Designing a minibinder against the enamine deaminase RidA

The target is RidA from Pseudomonadota: MDLTAYTGTDLRLPVHRGPHGPEAVGCGELVFSAGIYPGFDTGELPAECVVHEAYPYYSSAISLQTEWVLQRLDAALREVGSDLAHIAKAQVFLTDLSDFALFDAVWRKHFQTPPARSVVKASPLPVEGARIAIEVIALTA

The starting binder has 77 residues: GEKKMKYYIIVSLFIDENGEKRYNHLALPYETEEEAKDDAADYSAFDPDNKYVVVSVEAETEEEAFKKASEKAKELL

The predicted pose of the binder on its target:
């Protein structure tokens, strides 16, 4: 076996790297993401994830956070030759499983052909108020 | 954008951590009432402590539709 062809001499690394390492890495036909959760890069919930109670028609916290995480995942994947459409497998961590329907509605907006998915409870996440983390395995586009 | 369309939206009704009645809308509009009701039944079976109700609204945009669906959800509390 040729270890240089296998060992990572072909790793594609992003220009942008978070405080805990790269947000995604490419290796041949596969791309692996870090676990992405709201505020993982700053330690605080992003402003776009804050629910404003003065607007009774606004989205829930989990809906805003799911949108944020998926948009950040797409950006990270694109840096290493992939995107959301090429995700094959996703691991979803929810701090509260009763958020599933709200999370799932946002998820389904982003995927016409959904990837294989696991959804499990994981609490707490490292950022106060974060309700979701997602990590994925994708194909290089 | 000028033409109103009919949207079917699932709204959730629940009791929060403080014991207060709350509501949300799911951020996925449906084209047919049947698709919305099928999914609401699935969500209800998975999560029997929350109530999932389909509402219909007429709106020019999804944003307007979600707003109207939330207003209807509040009436259902």
């Amino acid at each position: 076996m040729d270890l240089t062809a296998y060992t990572g001499t072909d790793l594609r690394l992003p220009v942008h790297r978070g405080p805990h390492g790269p947000e995604a890495v490419g290796c041949g036909e596969l791309v692996f993401s870090a676990g992405i959760y709201p505020g993982f890069d700053t330690g605080e919930l992003p402003a776009e994830c804050v629910v404003h109670e003065a607007y009774p028609y606004y989205s829930s916290a989990i809906s805003l956070q799911t949108e944020w995480v998926l948009q950040r995942l797409d950006a990270a994947l694109r840096e290493v030759g992939s995107d959301l459409a090429h995700i094959a497998k996703a691991q979803v961590f929810l701090t509260d499983l009763s958020d599933f329907a709200l999370f799932d509605a946002v998820w389904r907006k982003h995927f016409q052909t959904p990837p294989a998915r696991s959804v499990v409870k994981a609490s707490p996440l490292p950022v106060e108020g974060a309700r979701i983390a997602i990590e994925v395995i994708a194909l290089t586009a | 954008g000028e033409k109103k369309m009919k949207y079917y939206i699932i709204v959730s009704l629940f009791i929060d951590e403080n014991g207060e009645k709350r509501y949300n809308h799911l951020a996925l509009p449906y084209e047919t009432e049947e698709e919305a009701k099928d999914d609401a039944a699935d969500y209800s079976a998975f999560d029997p402590d929350n109530k999932y109700v389909v509402v219909s609204v007429e709106a020019e945009t999804e944003e307007e539709a979600f707003k109207k669906a939330s207003e209807k959800a509040k009436e259902l509390l």

The site on RidA combines a loop around Tyr57 with a helical stretch from Leu97 to Lys109, where nonpolar Phe100, Ala101, Leu102 and Ala105 lie among charged Asp104, Arg108 and Lys109. All structures and binding outcomes here are predictions, with no experimental measurements behind them. Each candidate makes replacements in the current lead, initially the starting binder, and is compared with it.

Binder loop residue Asp47 rests against target Ser98, and Lys67, in the binder's second helix, against target Tyr57. Is complex formation favoured or disfavoured by Asp47→Ser with Lys67→Val? Neither; predicted binding is about the same, and the lead stays. Both smaller side chains only graze their partners, while binder Asn50 gains a hydrogen bond to the target's Ser98 backbone, perhaps compensating.

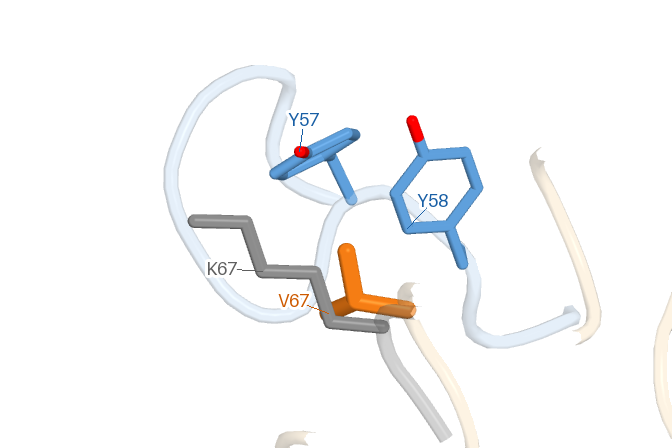
Lys67→Val beside target Tyr57 and Tyr58, with the old side chain gray, the new one orange and target residues blue. Each close-up shows one of several predicted models, with close polar atoms joined by dashes; only those that persist from model to model count as bonds in the text.

Binder loop residue Tyr30 brushes target Arg108, while Tyr43, in the binder's first helix, lies against target Phe100, Ala101 and Asp104 and hydrogen-bonds to that aspartate. Do Tyr30→Asp and Tyr43→Trp do anything to binding? Yes, they are predicted to weaken it greatly. No reliable bound arrangement emerges. Tryptophan's bulk and missing hydroxyl may matter, but either replacement could be responsible.

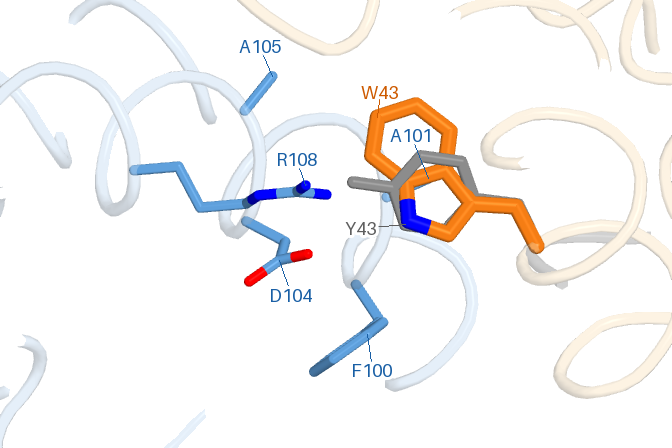
Tyr43→Trp, overlaid on the earlier design's pose, near target Phe100, Ala101 and Asp104.

Asp39, in the binder's first helix, forms a salt bridge with target Arg108, and binder Lys67 meets target Tyr57. How do Asp39→Phe and Lys67→Ile affect affinity? Predicted affinity decreases. The binder cannot be placed with confidence. Losing the charge pair is a plausible cause, though it is not tested alone.

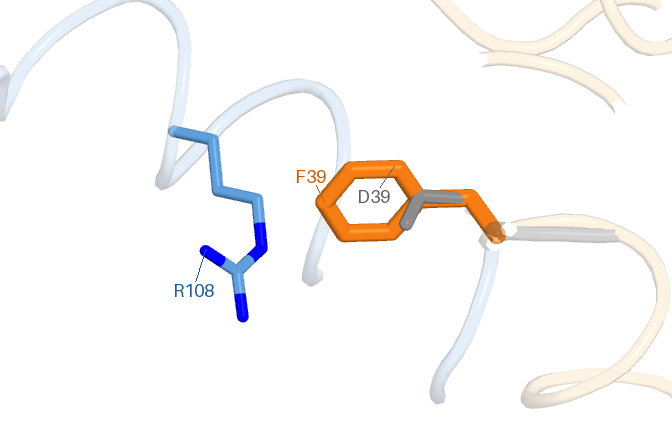
Asp39→Phe beside target Arg108.

Lys67 and Ser70, in the binder's second helix, both touch target Tyr57. Is complex formation favoured or disfavoured by Lys67→Tyr with Ser70→Asn? Favoured, in the prediction, and this candidate becomes the current lead. Tyr67 keeps the contact with target Tyr57, while Asn70 hydrogen-bonds to that residue's backbone and reaches target Tyr58. Aromatic packing and the amide's hydrogen bond may both help.

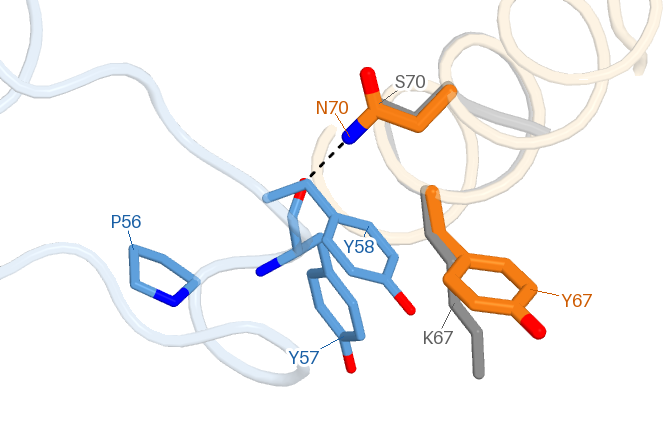
Ser70→Asn and Lys67→Tyr beside target Pro56, Tyr57 and Tyr58.

Binder Asp39 still pairs with target Arg108. Does Asp39→Glu change binding at all? Yes, it weakens modelled binding. The salt bridge survives, and binder Asn50 gains a hydrogen bond to the target's Ser98 backbone, so the contacts do not explain the loss. Holding a longer, more flexible side chain in place may carry a cost.

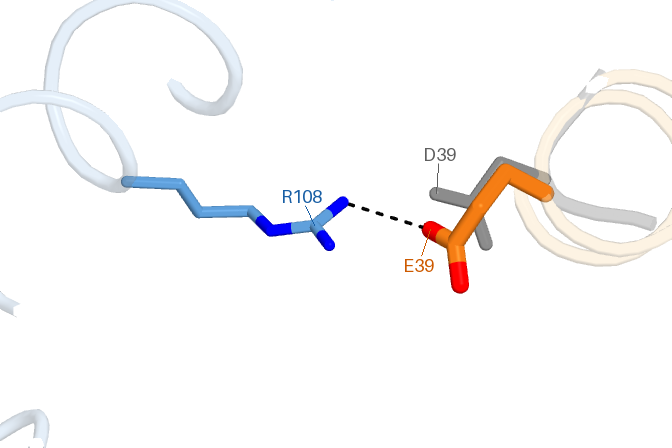
Asp39→Glu beside target Arg108.

In the binder's loops, Tyr30 lightly touches target Arg108 and Asn50 skims target Ser98. What do Tyr30→Gln and Asn50→Asp do to affinity? Computed affinity falls sharply. The pair removes a ring and adds a negative charge, but without a dependable model of the complex, the cause stays open.

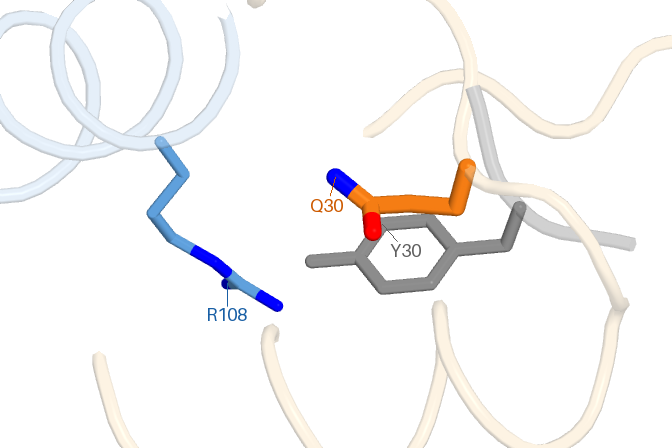
Tyr30→Gln beside target Arg108.

Binder Tyr43 covers target Phe100 and Ala101 and hydrogen-bonds to target Asp104. Is complex formation favoured or disfavoured by Tyr43→Phe? Strongly disfavoured, according to the prediction, and the binder's placement becomes uncertain. Only a hydroxyl is removed, which suggests that its bond to the target carboxylate is an important anchor.

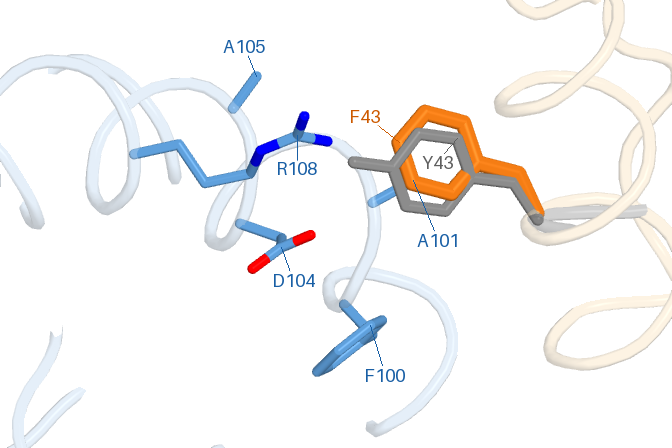
Tyr43→Phe, overlaid on the earlier design's pose, near target Phe100, Ala101 and Asp104.

Binder loop residue Leu28 nestles against target Ala105, Arg108 and Lys109. Does Leu28→Tyr make any difference to binding? Yes, predicted binding weakens. Tyrosine keeps the first two contacts but loses the third. New hydrogen bonds, from binder Tyr30 to target Arg108 and binder Asn50 to the target's Ser98 backbone, do not compensate. The flat ring probably fits here less well than leucine.

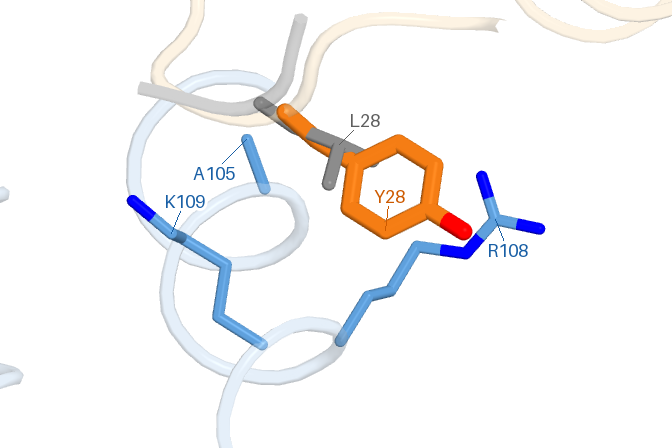
Leu28→Tyr beside target Ala105, Arg108 and Lys109.

In the current lead, Tyr23 on the second strand only grazes target Tyr58. How does Tyr23→Lys affect affinity? There is no discernible effect on computed affinity, and the lead stays. Lysine makes the same faint contact, suggesting that this side chain contributes little.

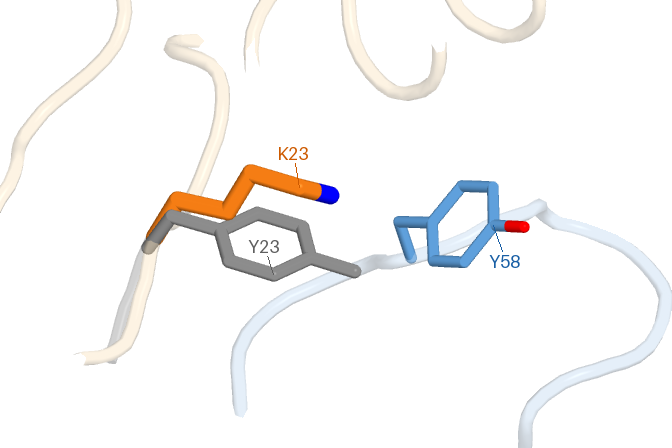
Tyr23→Lys beside target Tyr58.

Binder Leu28 sits against target Ala105, Arg108 and Lys109. Is complex formation favoured or disfavoured by Leu28→Pro? It is predicted to be heavily disfavoured, with no trustworthy bound structure. Proline lacks leucine's reach and restricts the backbone, so it may both lose packing and distort the loop.

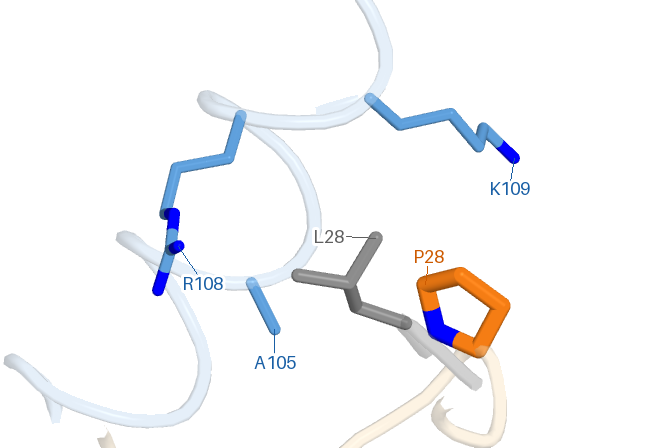
Leu28→Pro beside target Ala105, Arg108 and Lys109.

Binder loop residue Ala27 hydrogen-bonds through its backbone to target Lys109, and Phe46, in the binder's first helix, leans on target Phe100. Do Ala27→Asn and Phe46→Gln alter binding? Yes, modelled binding is far weaker. Asn27 loses the hydrogen bond and makes only glancing contacts, Gln46 still meets target Phe100, and binder Asn70 shifts its packing from target Tyr58 to Tyr57. Either polar amide may be a poor substitute for a nonpolar group.

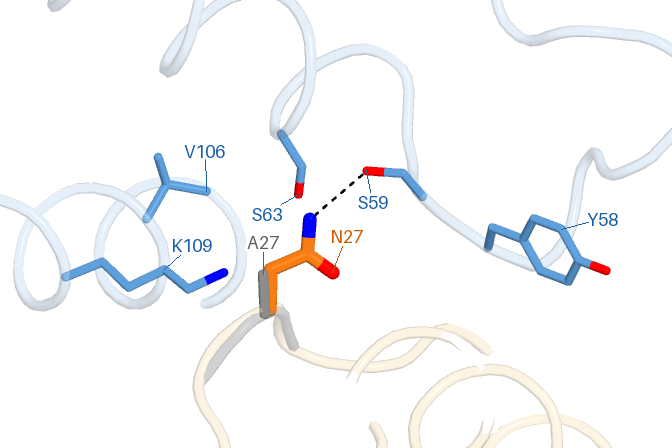
Ala27→Asn among target Tyr58, Ser59, Ser63, Val106 and Lys109.

Binder Ala27 bonds to target Lys109, while binder Asn70 engages the target's Tyr57 backbone and Tyr58. What is the effect of Ala27→Leu with Asn70→Ile on affinity? Predicted affinity drops steeply, and no convincing complex is found. Leucine may crowd the loop, and isoleucine's side chain cannot hydrogen-bond, but their effects cannot be separated.

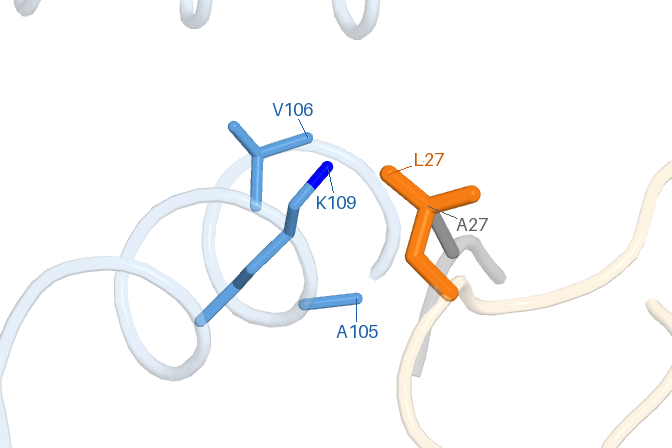
Ala27→Leu beside target Ala105, Val106 and Lys109.

Binder Asp39 pairs with target Arg108, and binder Tyr67 rests on target Tyr57. Is complex formation favoured or disfavoured by Asp39→Tyr with Tyr67→Thr? Strongly disfavoured, as computed. Tyr39 touches and hydrogen-bonds to the arginine without a salt bridge, and Thr67 only skims target Pro56 and Tyr57. Binder Asn24 and Asn70 also lose their packing against target Leu102 and Tyr58, respectively. Lost charge pairing and looser packing may both contribute.

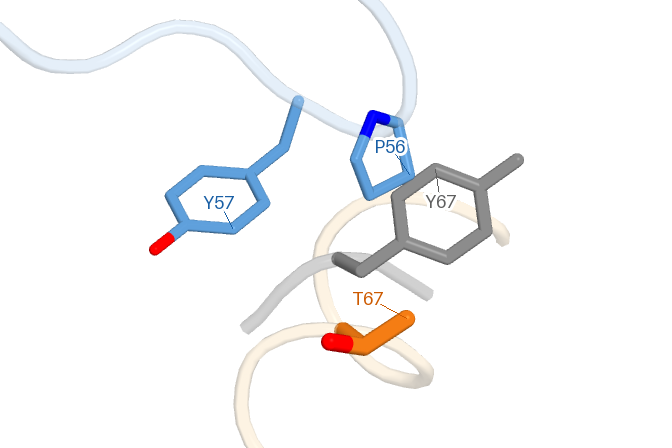
Tyr67→Thr beside target Pro56 and Tyr57.

With binder Ala27 bonded to target Lys109 and binder Tyr67 against target Tyr57, do Ala27→Gly and Tyr67→Met do anything to binding? Yes, they are expected to weaken it greatly. The bound geometry is unresolved. Glycine may loosen the loop, while methionine gives up the aromatic ring.

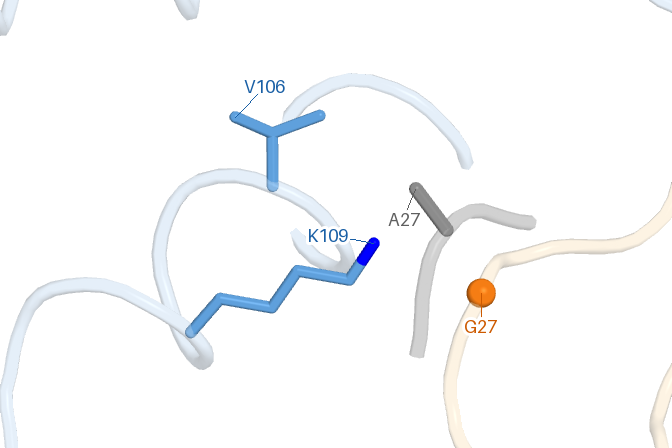
Ala27→Gly beside target Val106 and Lys109.

His25, on the binder's second strand, makes only faint contact with target Tyr57, Ser59 and Leu102. How does His25→Leu affect affinity? Predicted affinity increases, and this candidate becomes the current lead. Leucine settles against target Tyr58, probably offering that ring a better nonpolar partner than histidine does.

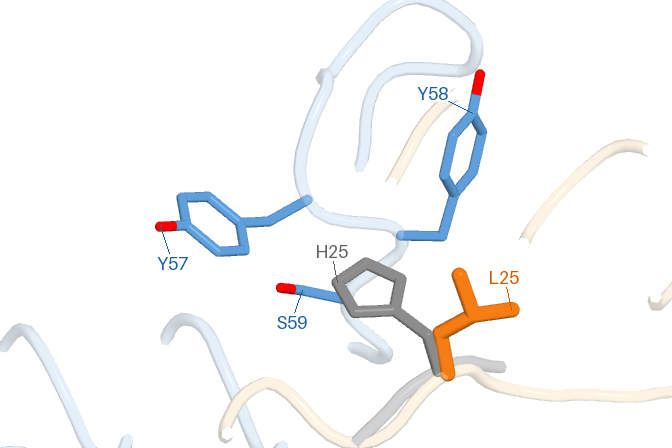
His25→Leu beside target Tyr57, Tyr58 and Ser59.

Ser12, on the binder's first strand, has no consistent target contact, and binder Ala27 now only brushes target Ala105, Val106 and Lys109. Is complex formation favoured or disfavoured by Ser12→Lys with Ala27→Val? Strongly favoured in the prediction, so both replacements are kept. Lys12 hydrogen-bonds to the target's Ser98 backbone and lies against target Leu102, while Val27 restores the backbone bond to target Lys109. Binder Asn24 and Asp47 gain packing against target Ser60 and Ser98, respectively, though binder Leu28 loses target Lys109. Lysine's reach and a loop steadied by valine may both help; neither is tested alone.

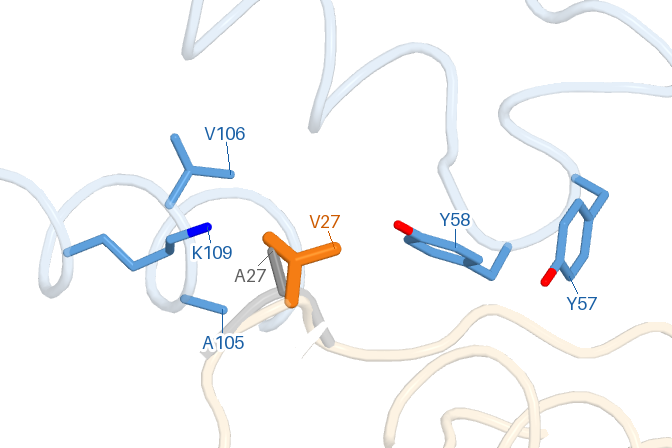
Ala27→Val among target Tyr57, Tyr58, Ala105, Val106 and Lys109.

The best design carries Ser12→Lys, His25→Leu, Ala27→Val, Lys67→Tyr and Ser70→Asn. Its interface is modelled with confidence, and it is predicted to bind far better than the start.

Its sequence is: GEKKMKYYIIVKLFIDENGEKRYNLLVLPYETEEEAKDDAADYSAFDPDNKYVVVSVEAETEEEAFYKANEKAKELL

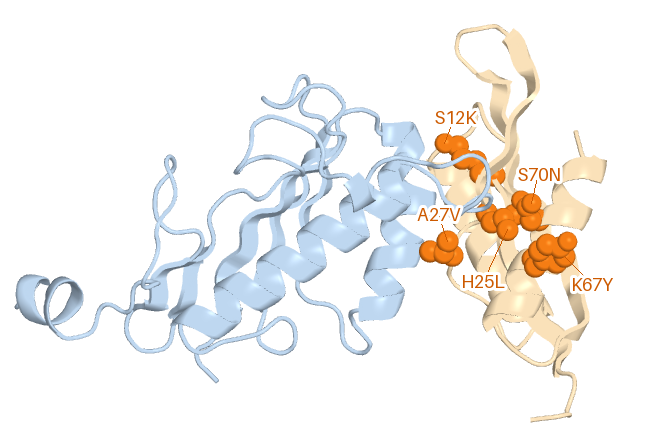
The final complex, with the target pale blue, the binder pale orange and side chains that differ from the start as orange spheres.

Along RidA's helical stretch, the predictions favour two polar anchors: binder Tyr43, with its hydroxyl for target Asp104, and the short carboxylate of binder Asp39 for target Arg108. Around them, binder Leu26, Leu28, Phe46 and Tyr52 supply nonpolar packing, though only Leu28 is tested alone. Binder Lys12, reaching the target's Ser98 backbone, and the small, branched Val27 are favoured as a pair.

Against target Tyr57 and Tyr58, the predictions favour nonpolar leucine at binder position 25, and an aromatic ring at 67 together with an amide at 70.

The binder replacements they disfavour individually are phenylalanine at 43, glutamate at 39, and tyrosine or proline at 28. Aromatics at 39, glycine, asparagine or leucine at 27, and removal of Tyr30 also warrant caution, although that evidence comes only from paired replacements.